Side-chain substitutions in a minibinder against a DUF2513 domain-containing protein from Gemella

The target was a DUF2513 domain-containing protein from Gemella, possibly a single domain of it, and the starting design was a minibinder of 94 residues.

Target sequence: MKLNFDLIRELLLECESKSNDSKLSQSEIDVFIRNNDYSLEEVAYHIQRLLEAGFVKGKVEILNGLIVIYRISCITWDGHHFLDTIRSEKVWDTAKKVSKELGIRSLSAFFQIATTTASQMITNYL

Starting design: GKKSRFYYDEDKNRLYRDGVLLKEDIYQIEAENLKVTVNVDGEETVYEGAISVHFIVGKGQAYVVINFKDDDYVIISLNAKDAEIEIIELDENQ

Predicted complex (target, then binder):
């Protein structure tokens, strides 16, 4: 399954929209899936990538090929930094374009591109 | 207390709520205080203070996830000769 950067951003924004803790329970993820026409398999895959990147805390558990636990307990400090960087549509669009042209398929490499883009915009402003 | 009884028919791979077939692969109940009685092959276990219960049905297998405060949970296989889950919604004063 290929990494969908739009889904990554959507999941983080959904967590941020919660009142406290930036938590998404399994029930809330079920609602997110229905409202956005994703599969559970797709969403669980992206939660696992967010966990590996250290952008969220939470858990995905699979028993006999069946996804039984899927939750986000919070956005981490690094996850908030990533979200703030990609919140700008200009940074977001640029990072996606560069990543496609370079064949970037990892979240960490995408973040490096987004960070470089944001830094260049700040430097040009100053 | 609102009360619901769930059973899983392993041979047909079907989950029922109060005798009515649930067609969804995932079914959930949320409340502030749930008492969950699990009876699997004649062994009864009671879980108190649950805040949600999730039933997940796959191809030939099913699980129930009982969630508690502070991210505690238990996962129970429903693949047994007899598997029945009773859920009672309680209030703070019961």
């Amino acid at each position: 399954m290929k990494l969908n950067f739009d889904l990554i951003r959507e999941l983080l924004l959904e967590c941020e929209s919660k009142s406290n803790d930036s938590k998404l329970s399994q029930s809330e993820i079920d609602v997110f899936i229905r409202n956005n026409d994703y599969s559970l398999e797709e969403v669980a895959y992206h939660i696992q990538r967010l966990l590996e990147a250290g952008f969220v805390k939470g858990k995905v558990e699979i028993l006999n090929g069946l996804i039984v636990i899927y939750r986000i307990s919070c956005i981490t400090w690094d996850g908030h930094h990533f979200l703030d960087t990609i919140r700008s549509e200009k940074v977001w669009d640029t990072a996606k374009k560069v990543s496609k042209e370079l064949g970037i398929r990892s979240l960490s490499a995408f973040f490096q591109i987004a960070t470089t883009t944001a830094s260049q915009m700040i430097t040009n402003y100053l | 207390g609102k009360k619901s009884r769930f059973y899983y028919d392993e041979d047909k791979n079907r989950l029922y709520r109060d005798g009515v077939l649930l067609k969804e692969d995932i079914y959930q109940i949320e409340a502030e205080n749930l008492k969950v009685t699990v009876n699997v092959d004649g062994e009864e276990t009671v879980y108190e203070g649950a805040i949600s219960v999730h039933f997940i049905v796959g191809k030939g297998q099913a699980y129930v996830v009982i969630n508690f405060k502070d991210d505690d949970y238990v996962i129970i296989s429903l693949n047994a000769k007899d598997a029945e889950i009773e859920i009672i919604e309680l209030d703070e004063n019961q």

All structures were computed, and effects on binding were judged from a model's rating of the interface, without experimental measurement.

The binder met the target mainly through its β-strands. At the centre, its Ile56, Tyr63, Val65, Tyr73 and Ile75 covered a nonpolar patch formed by the target's strand residues Leu63, Leu66, Val68 and Ile69. To one side, binder Gln28, Glu30 and His54 hydrogen-bonded to Ser27 in a target helix. Binder Gln61 and Tyr63 bonded to Asn64 in a target loop, while binder Asn67, Asp71 and Tyr73 made polar contacts with target Arg71, Lys23, and Lys59 and Glu61, respectively. Each round altered the incumbent, the best design up to that point, and was compared with it.

Round 1. The substitution of Ile75 to Asn, in the binder's seventh strand, was predicted to destabilize the complex greatly. Isoleucine had rested against target Leu63 and Ile69, but the variant could not be placed reliably on the target. An amide needs hydrogen-bond partners, and these hydrocarbon side chains probably offered nothing in exchange for the water it would shed.

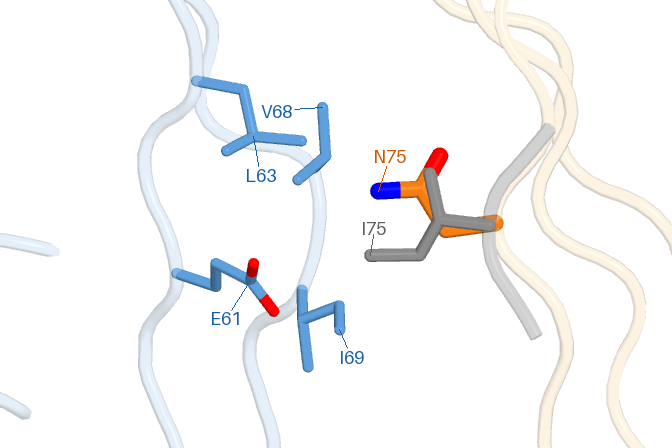
Ile75 to Asn beside target Leu63, Val68 and Ile69, with the old side chain gray, the new one orange and target residues blue, as in all the close-ups. Only one of the repeated predictions is pictured each time, with dashes for its possible hydrogen bonds; the text counts only contacts that most of the models share.

Round 2. Changing Ile75 to Leu raised the predicted affinity. The side chain traded its contacts with target Leu63 and Ile69 for one with Val68. Elsewhere, binder Lys59 gained a hydrogen bond to the backbone of target Gly65, Gln61 gained one to the side chain of target Asn64, and Tyr73 settled against target Arg71. Leucine is as nonpolar as isoleucine but branches farther from the backbone, which may have let the surfaces seat differently. This variant became the incumbent.

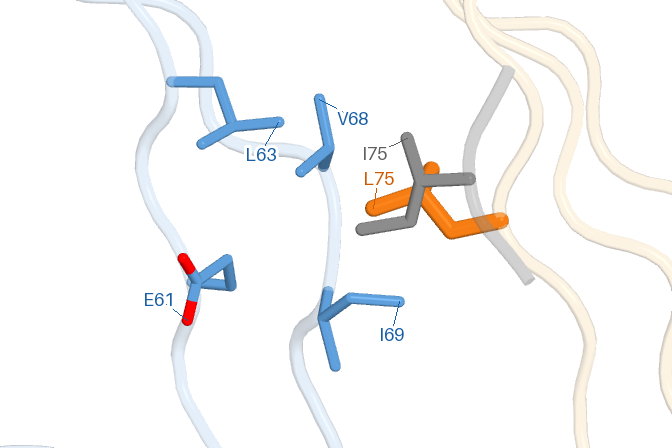
Ile75 to Leu among target Glu61, Leu63, Val68 and Ile69.

Round 3. With His54 changed to Met, in the fifth strand, the design came out far behind in the prediction. The histidine had lain against target Gln26 and Ser27 and hydrogen-bonded to Ser27 and Asp30. No dependable binding arrangement emerged for the variant. Methionine can fill space, but it lacks the ring nitrogens that presumably suited this polar helix surface.

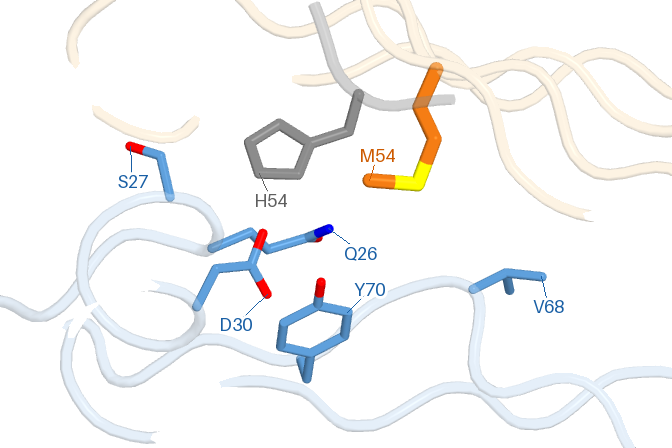
His54 to Met near target Gln26, Ser27 and Asp30.

Round 4. Tyr63 to Leu and Val65 to Ser, both in the sixth strand, together gave a design far inferior by the score. The tyrosine had spanned target Leu63, Leu66 and Val68, and the valine had contacted target Ile69. The model found no convincing pose for the variant. Shrinking one side chain and making the other polar plausibly left the nonpolar patch poorly covered, although the two effects could not be separated.

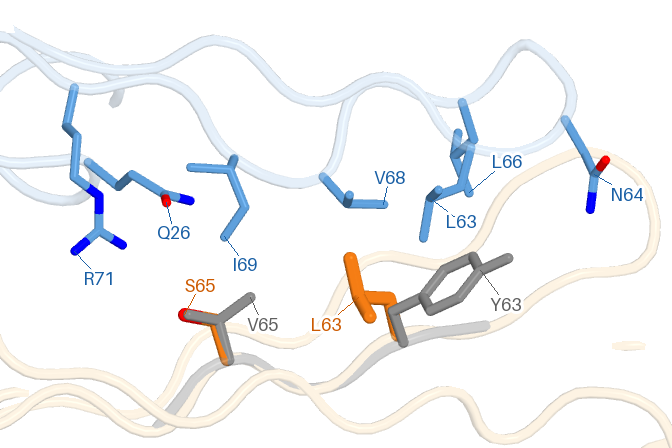
Tyr63 to Leu and Val65 to Ser, laid onto the earlier design's pose, near target Leu63, Leu66, Val68 and Ile69.

Round 5. Predicted affinity fell sharply when Gln61, also in the sixth strand, was changed to Tyr. The glutamine had fitted against target Asn64, bonding to both its backbone and its side chain, whereas the variant's placement was uncertain. A flexible amide can donate and accept hydrogen bonds at close quarters, and a rigid, bulkier ring probably could not reproduce that geometry.

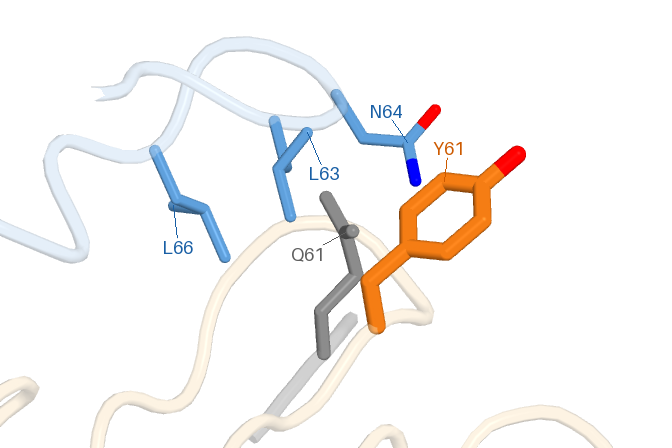
Gln61 to Tyr beside target Leu63, Asn64 and Leu66.

Round 6. Ile56 to Phe, in the fifth strand, combined with Tyr73 to Phe, in the seventh, was predicted to destabilize the complex severely. Ile56 had contacted target Leu66, while Tyr73 had lain on target Ile69 and Arg71 and hydrogen-bonded to target Lys59. The variant had no well-defined pose. Crowding at position 56, loss of the hydroxyl at position 73, or both could have been responsible.

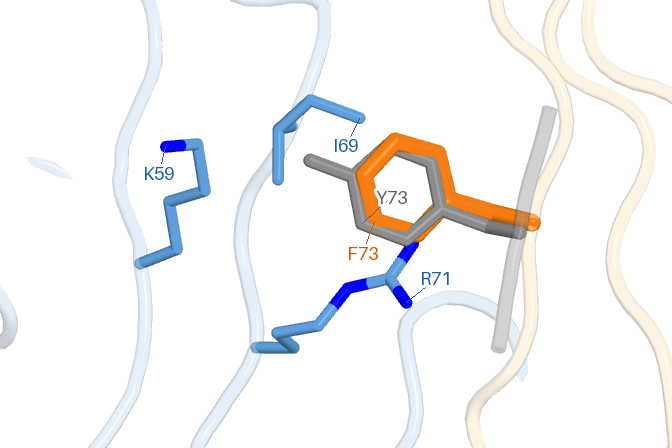
Tyr73 to Phe near target Lys59, Ile69 and Arg71.

Round 7. Ser52 to Glu, in the fifth strand, together with Val65 to Pro, in the sixth, came out ahead in the prediction. Serine had only grazed target Ser27, but the longer glutamate lay against it and bonded to its side chain and backbone. Proline gave up valine's packing with target Ile69 and made only glancing contacts. Binder Asp71 gained a backbone hydrogen bond to target Arg71, and Tyr73 gained contacts with target Lys59 and Glu61. Meanwhile, binder Glu30 lost its hold on target Ser27, and His54 lost its bond to that residue's backbone. Neither substitution could be credited alone, and both passed into the new incumbent.

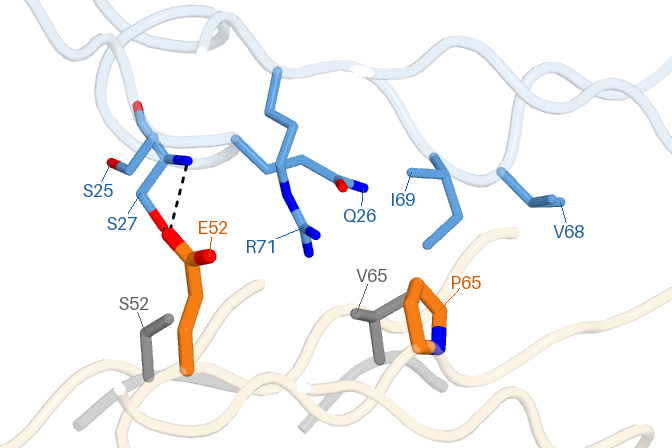
Ser52 to Glu and Val65 to Pro, with target Ser27, Val68 and Ile69 among the residues drawn.

Round 8. The substitution of Glu52 to Lys left the design far inferior by the score. Glutamate had accepted hydrogen bonds from target Ser27, and with lysine no credible pose was found. Ser27 lies near the start of its helix, where exposed backbone NH groups generally favor acceptors and negative charge. A long, positively charged donor was probably a poor match.

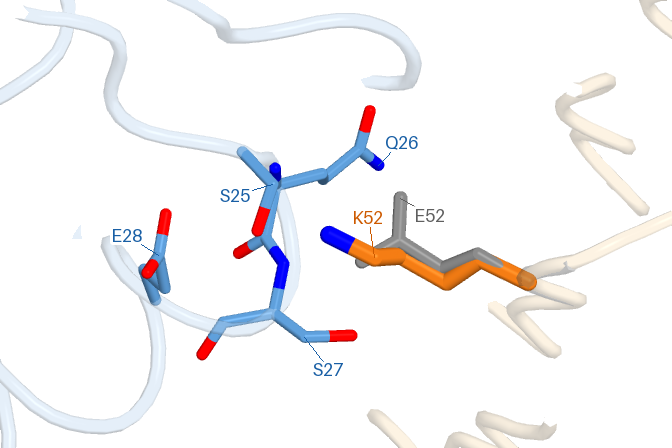
Glu52 to Lys, laid onto the earlier design's pose, near target Ser25, Gln26, Ser27 and Glu28.

Round 9. Changing Glu52 to Asn left predicted affinity essentially unchanged. The shorter side chain scarcely reached target Ser27. Binder Glu30 regained its hydrogen bond to that serine, while Gln28 lost its own, and some contacts of binder Asp71 and Tyr73 lapsed. The bonds made by Glu52 thus appeared dispensable, perhaps because a neighbour could partly stand in. The incumbent kept Glu52.

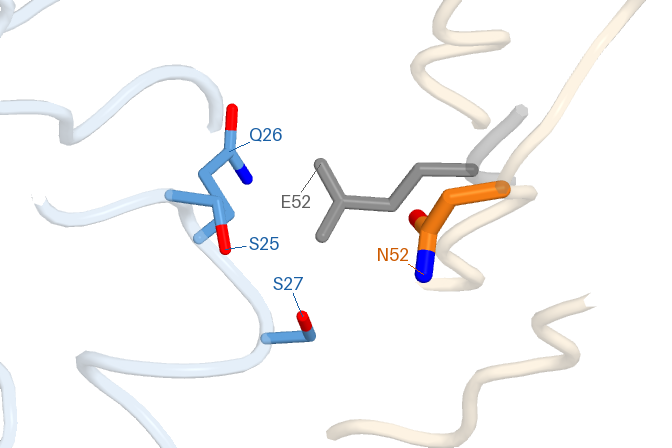
Glu52 to Asn near target Ser25, Gln26 and Ser27.

Round 10. A variant carrying His54 to Met and Tyr63 to Phe came out far behind in the prediction. It could not be docked with confidence. The substitutions removed the groups that had bonded to target Asp30 and Asn64, respectively. Since Met54 alone had already fared badly in an earlier background, the result said little about the hydroxyl of Tyr63.

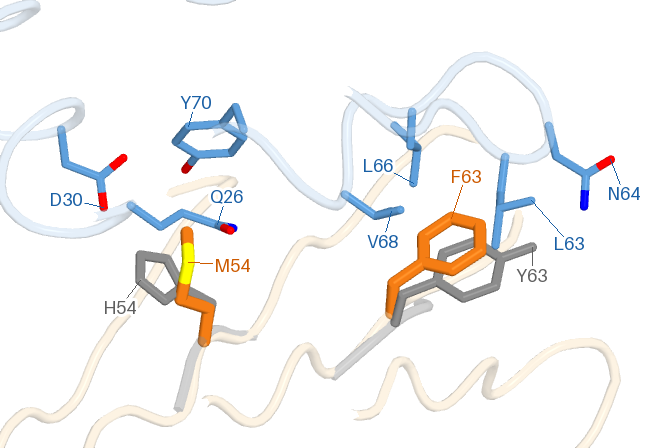
His54 to Met and Tyr63 to Phe, laid onto the earlier design's pose, near target Asp30, Leu63, Asn64 and Val68.

Round 11. His54 to Asn was predicted to destabilize the complex markedly. Asparagine still contacted target Gln26, but lost histidine's packing with Ser27 and its hydrogen bond to Asp30. Binder Gln28 bonded to target Asp30 in place of Ser27, and Ile56 came away from target Leu66. Polarity alone was apparently insufficient here, and the reach and flat shape of the imidazole ring seemed to matter too.

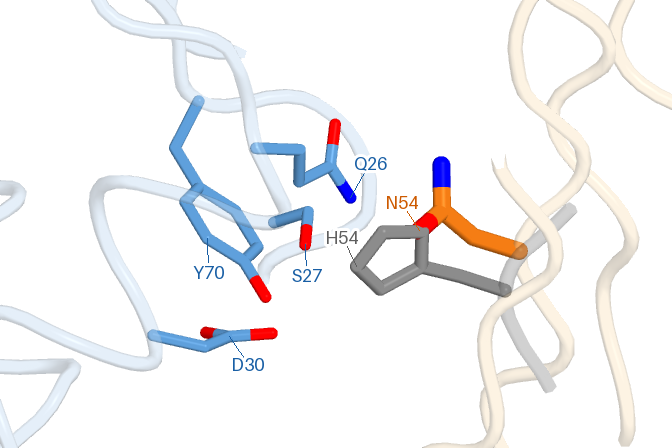
His54 to Asn beside target Gln26, Ser27, Asp30 and Tyr70.

Round 12. When His54 to Met was paired with Pro65 to Asn, predicted affinity dropped steeply. Methionine kept only the contact with target Gln26, and Asn65 formed a hydrogen bond to that same residue, which proline had merely brushed. Binder Lys59 no longer lay against target Leu66. The new bond did not rescue a design lacking His54, and the separate effect of Asn65 remained unknown.

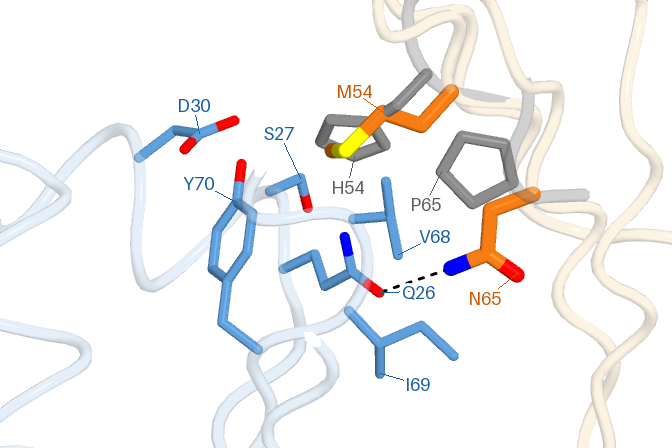
His54 to Met and Pro65 to Asn near target Gln26, Asp30, Val68 and Ile69.

Round 13. Glu52 to Gln and Asp71 to Tyr, the latter in a binder loop, jointly proved far inferior by the score. Asp71 had formed a salt bridge with target Lys23, a hydrogen bond with Ser73 and a backbone bond with Arg71. The variant, which lacked both negative charges, had no reliable pose. Because a neutral amide had been tolerated at position 52, the loss of Asp71 was the likelier cause, though it was not tested alone.

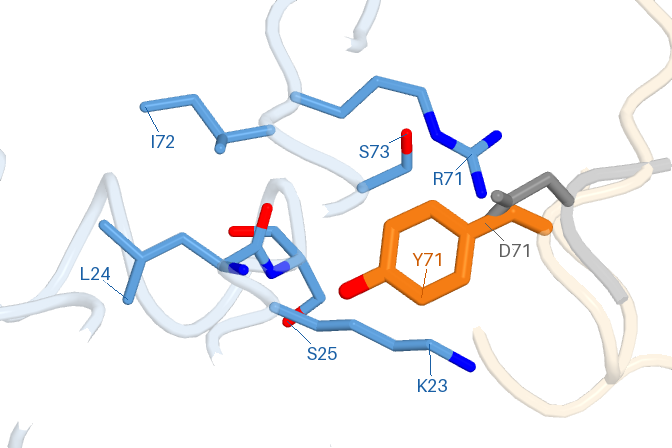
Asp71 to Tyr near target Lys23, Arg71 and Ser73.

Round 14. The change of Glu30 to Gly, in the third strand, was about neutral in the prediction. By then this glutamate made only marginal contact with target Ser27, and glycine made no lasting contact at all. Binder Gln28, Tyr73 and Leu75 also lost contacts, without evident cost. Position 30 seemed peripheral, and the incumbent was retained.

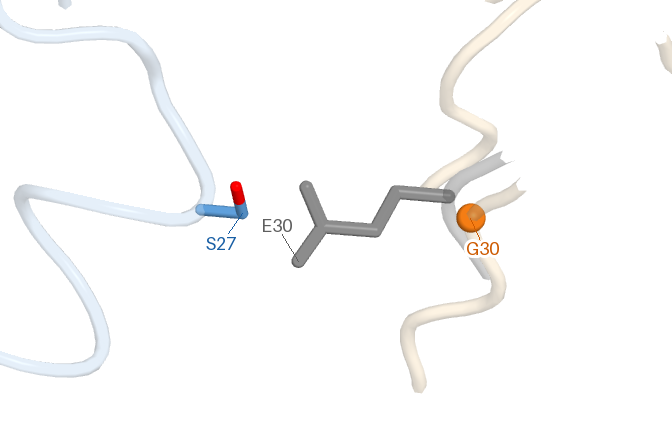
Glu30 to Gly near target Ser27.

Round 15. Predicted affinity fell a long way with Glu52 changed to His. The ring lay against target Ser27 but made none of glutamate's hydrogen bonds. Nearby, binder His54 lost its contacts with target Ser27 and Asp30 and bonded to Gln26 instead. Since Asn52 had also lacked those bonds at little cost, disturbance of His54 by a bulky neighbour was the more plausible explanation.

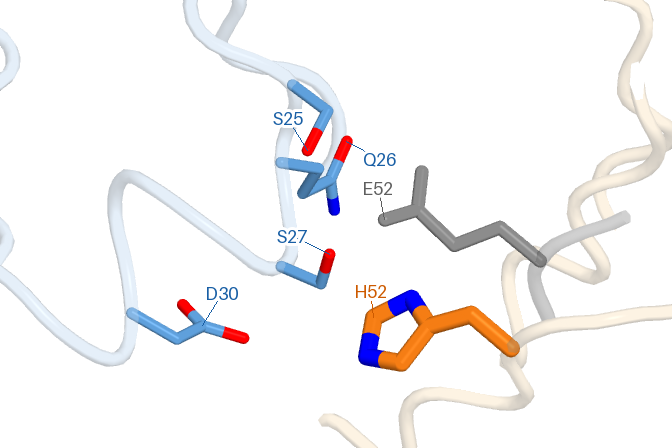
Glu52 to His among target Ser25, Gln26, Ser27 and Asp30.

Round 16. Gln28 to Asn, in the third strand, came out level with the incumbent in the prediction. Shorter by one methylene group, the amide lost its hydrogen bond to target Ser27 and only skimmed Ser27 and Asp30. That bond at the rim of the interface apparently contributed little. Gln28 was kept.

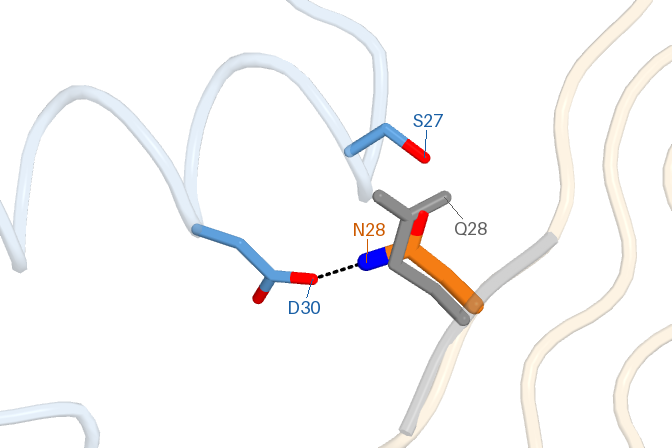
Gln28 to Asn near target Ser27 and Asp30.

Round 17. The substitution of Ile56 to Val was predicted to destabilize the complex, though less drastically than the other unfavorable changes. Both side chains contacted target Leu66 and Val68, and binder Gln28 gained packing with target Ser27, so the contacts did not explain the decline. Valine, with one carbon fewer, may simply have filled the space less snugly.

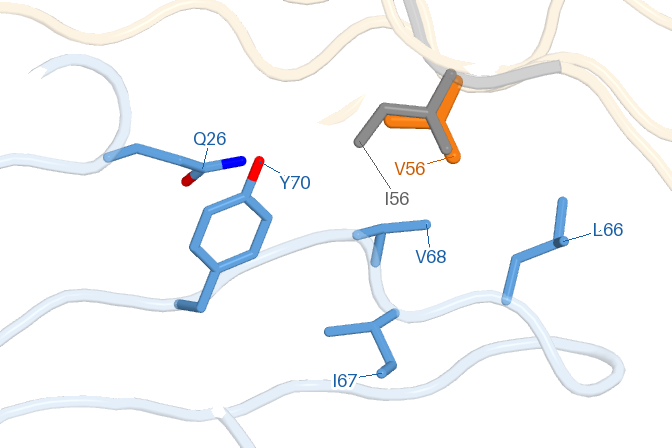
Ile56 to Val beside target Leu66, Val68 and Tyr70.

Round 18. With Glu52 changed to Tyr, the design finished far behind in the prediction. Tyrosine gave up the hydrogen bonds to target Ser27, but lay against Gln26 and Ser27 and bonded to Asp30. Binder His54 lost its packing with Gln26 and Ser27 and bonded to target Gln26 and Tyr70. As in round 15, a ring at position 52 seemed to displace His54, and the new contacts did not compensate.

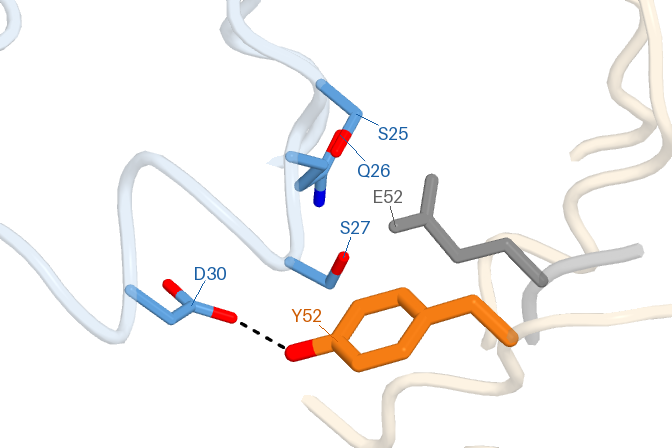
Glu52 to Tyr among target Ser25, Gln26, Ser27 and Asp30.

Round 19. Changing Leu75 to Val was predicted to stabilize the complex. Leucine had by then been contacting target Leu63 and Val68, and valine kept both while adding Ile69. Binder Pro65 settled against target Val68 and Asp71 gained a salt bridge with target Arg71, although Glu52 and Lys59 lost some packing. The compact, β-branched side chain suits a strand and may have let the surfaces sit closer. This variant replaced the incumbent.

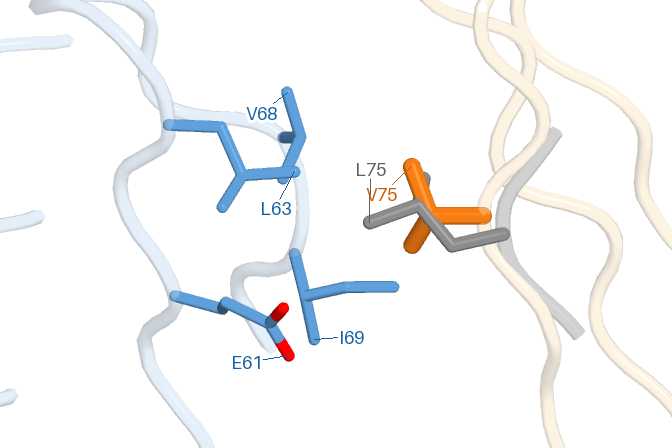
Leu75 to Val among target Glu61, Leu63, Val68 and Ile69.

The design from round 19 was the best overall. It differed from the start by Ser52 to Glu, Val65 to Pro and Ile75 to Val, was far superior by the score, and had a confidently predicted interface.

Final design: GKKSRFYYDEDKNRLYRDGVLLKEDIYQIEAENLKVTVNVDGEETVYEGAIEVHFIVGKGQAYVPINFKDDDYVVISLNAKDAEIEIIELDENQ

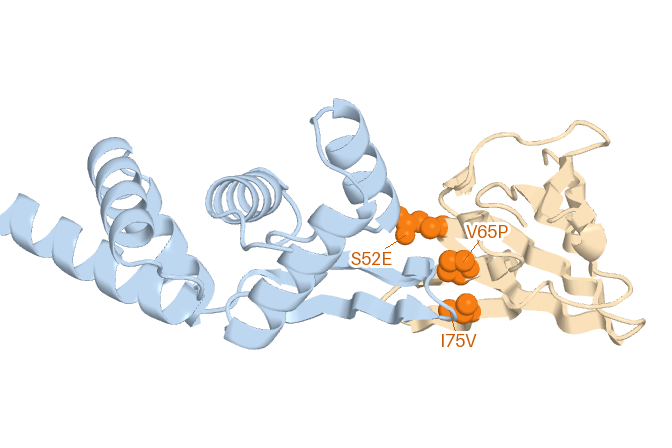
The final complex, with the target pale blue, the binder pale orange and the side chains that differ from the start as orange spheres.

Taken together, the predictions favored a closely fitted nonpolar cover over target Leu63, Leu66, Val68 and Ile69. Binder position 75 called for an aliphatic side chain, with valine in the best design, and position 56 preferred isoleucine to valine. Tyr63, Pro65 and Tyr73 completed this cover, although their individual contributions were never isolated.

Around that patch, the predictions favored specific polar partners: His54 against target Gln26, Ser27 and Asp30, Gln61 against target Asn64, and, less certainly, Asp71 between target Lys23 and Arg71. Position 52, facing target Ser27, accepted glutamate or asparagine, while positions 28 and 30 tolerated the smaller side chains tried. The changes to avoid, on this computed evidence, were a polar amide at position 75, a ring or lysine at 52, tyrosine at 61, and replacement of His54.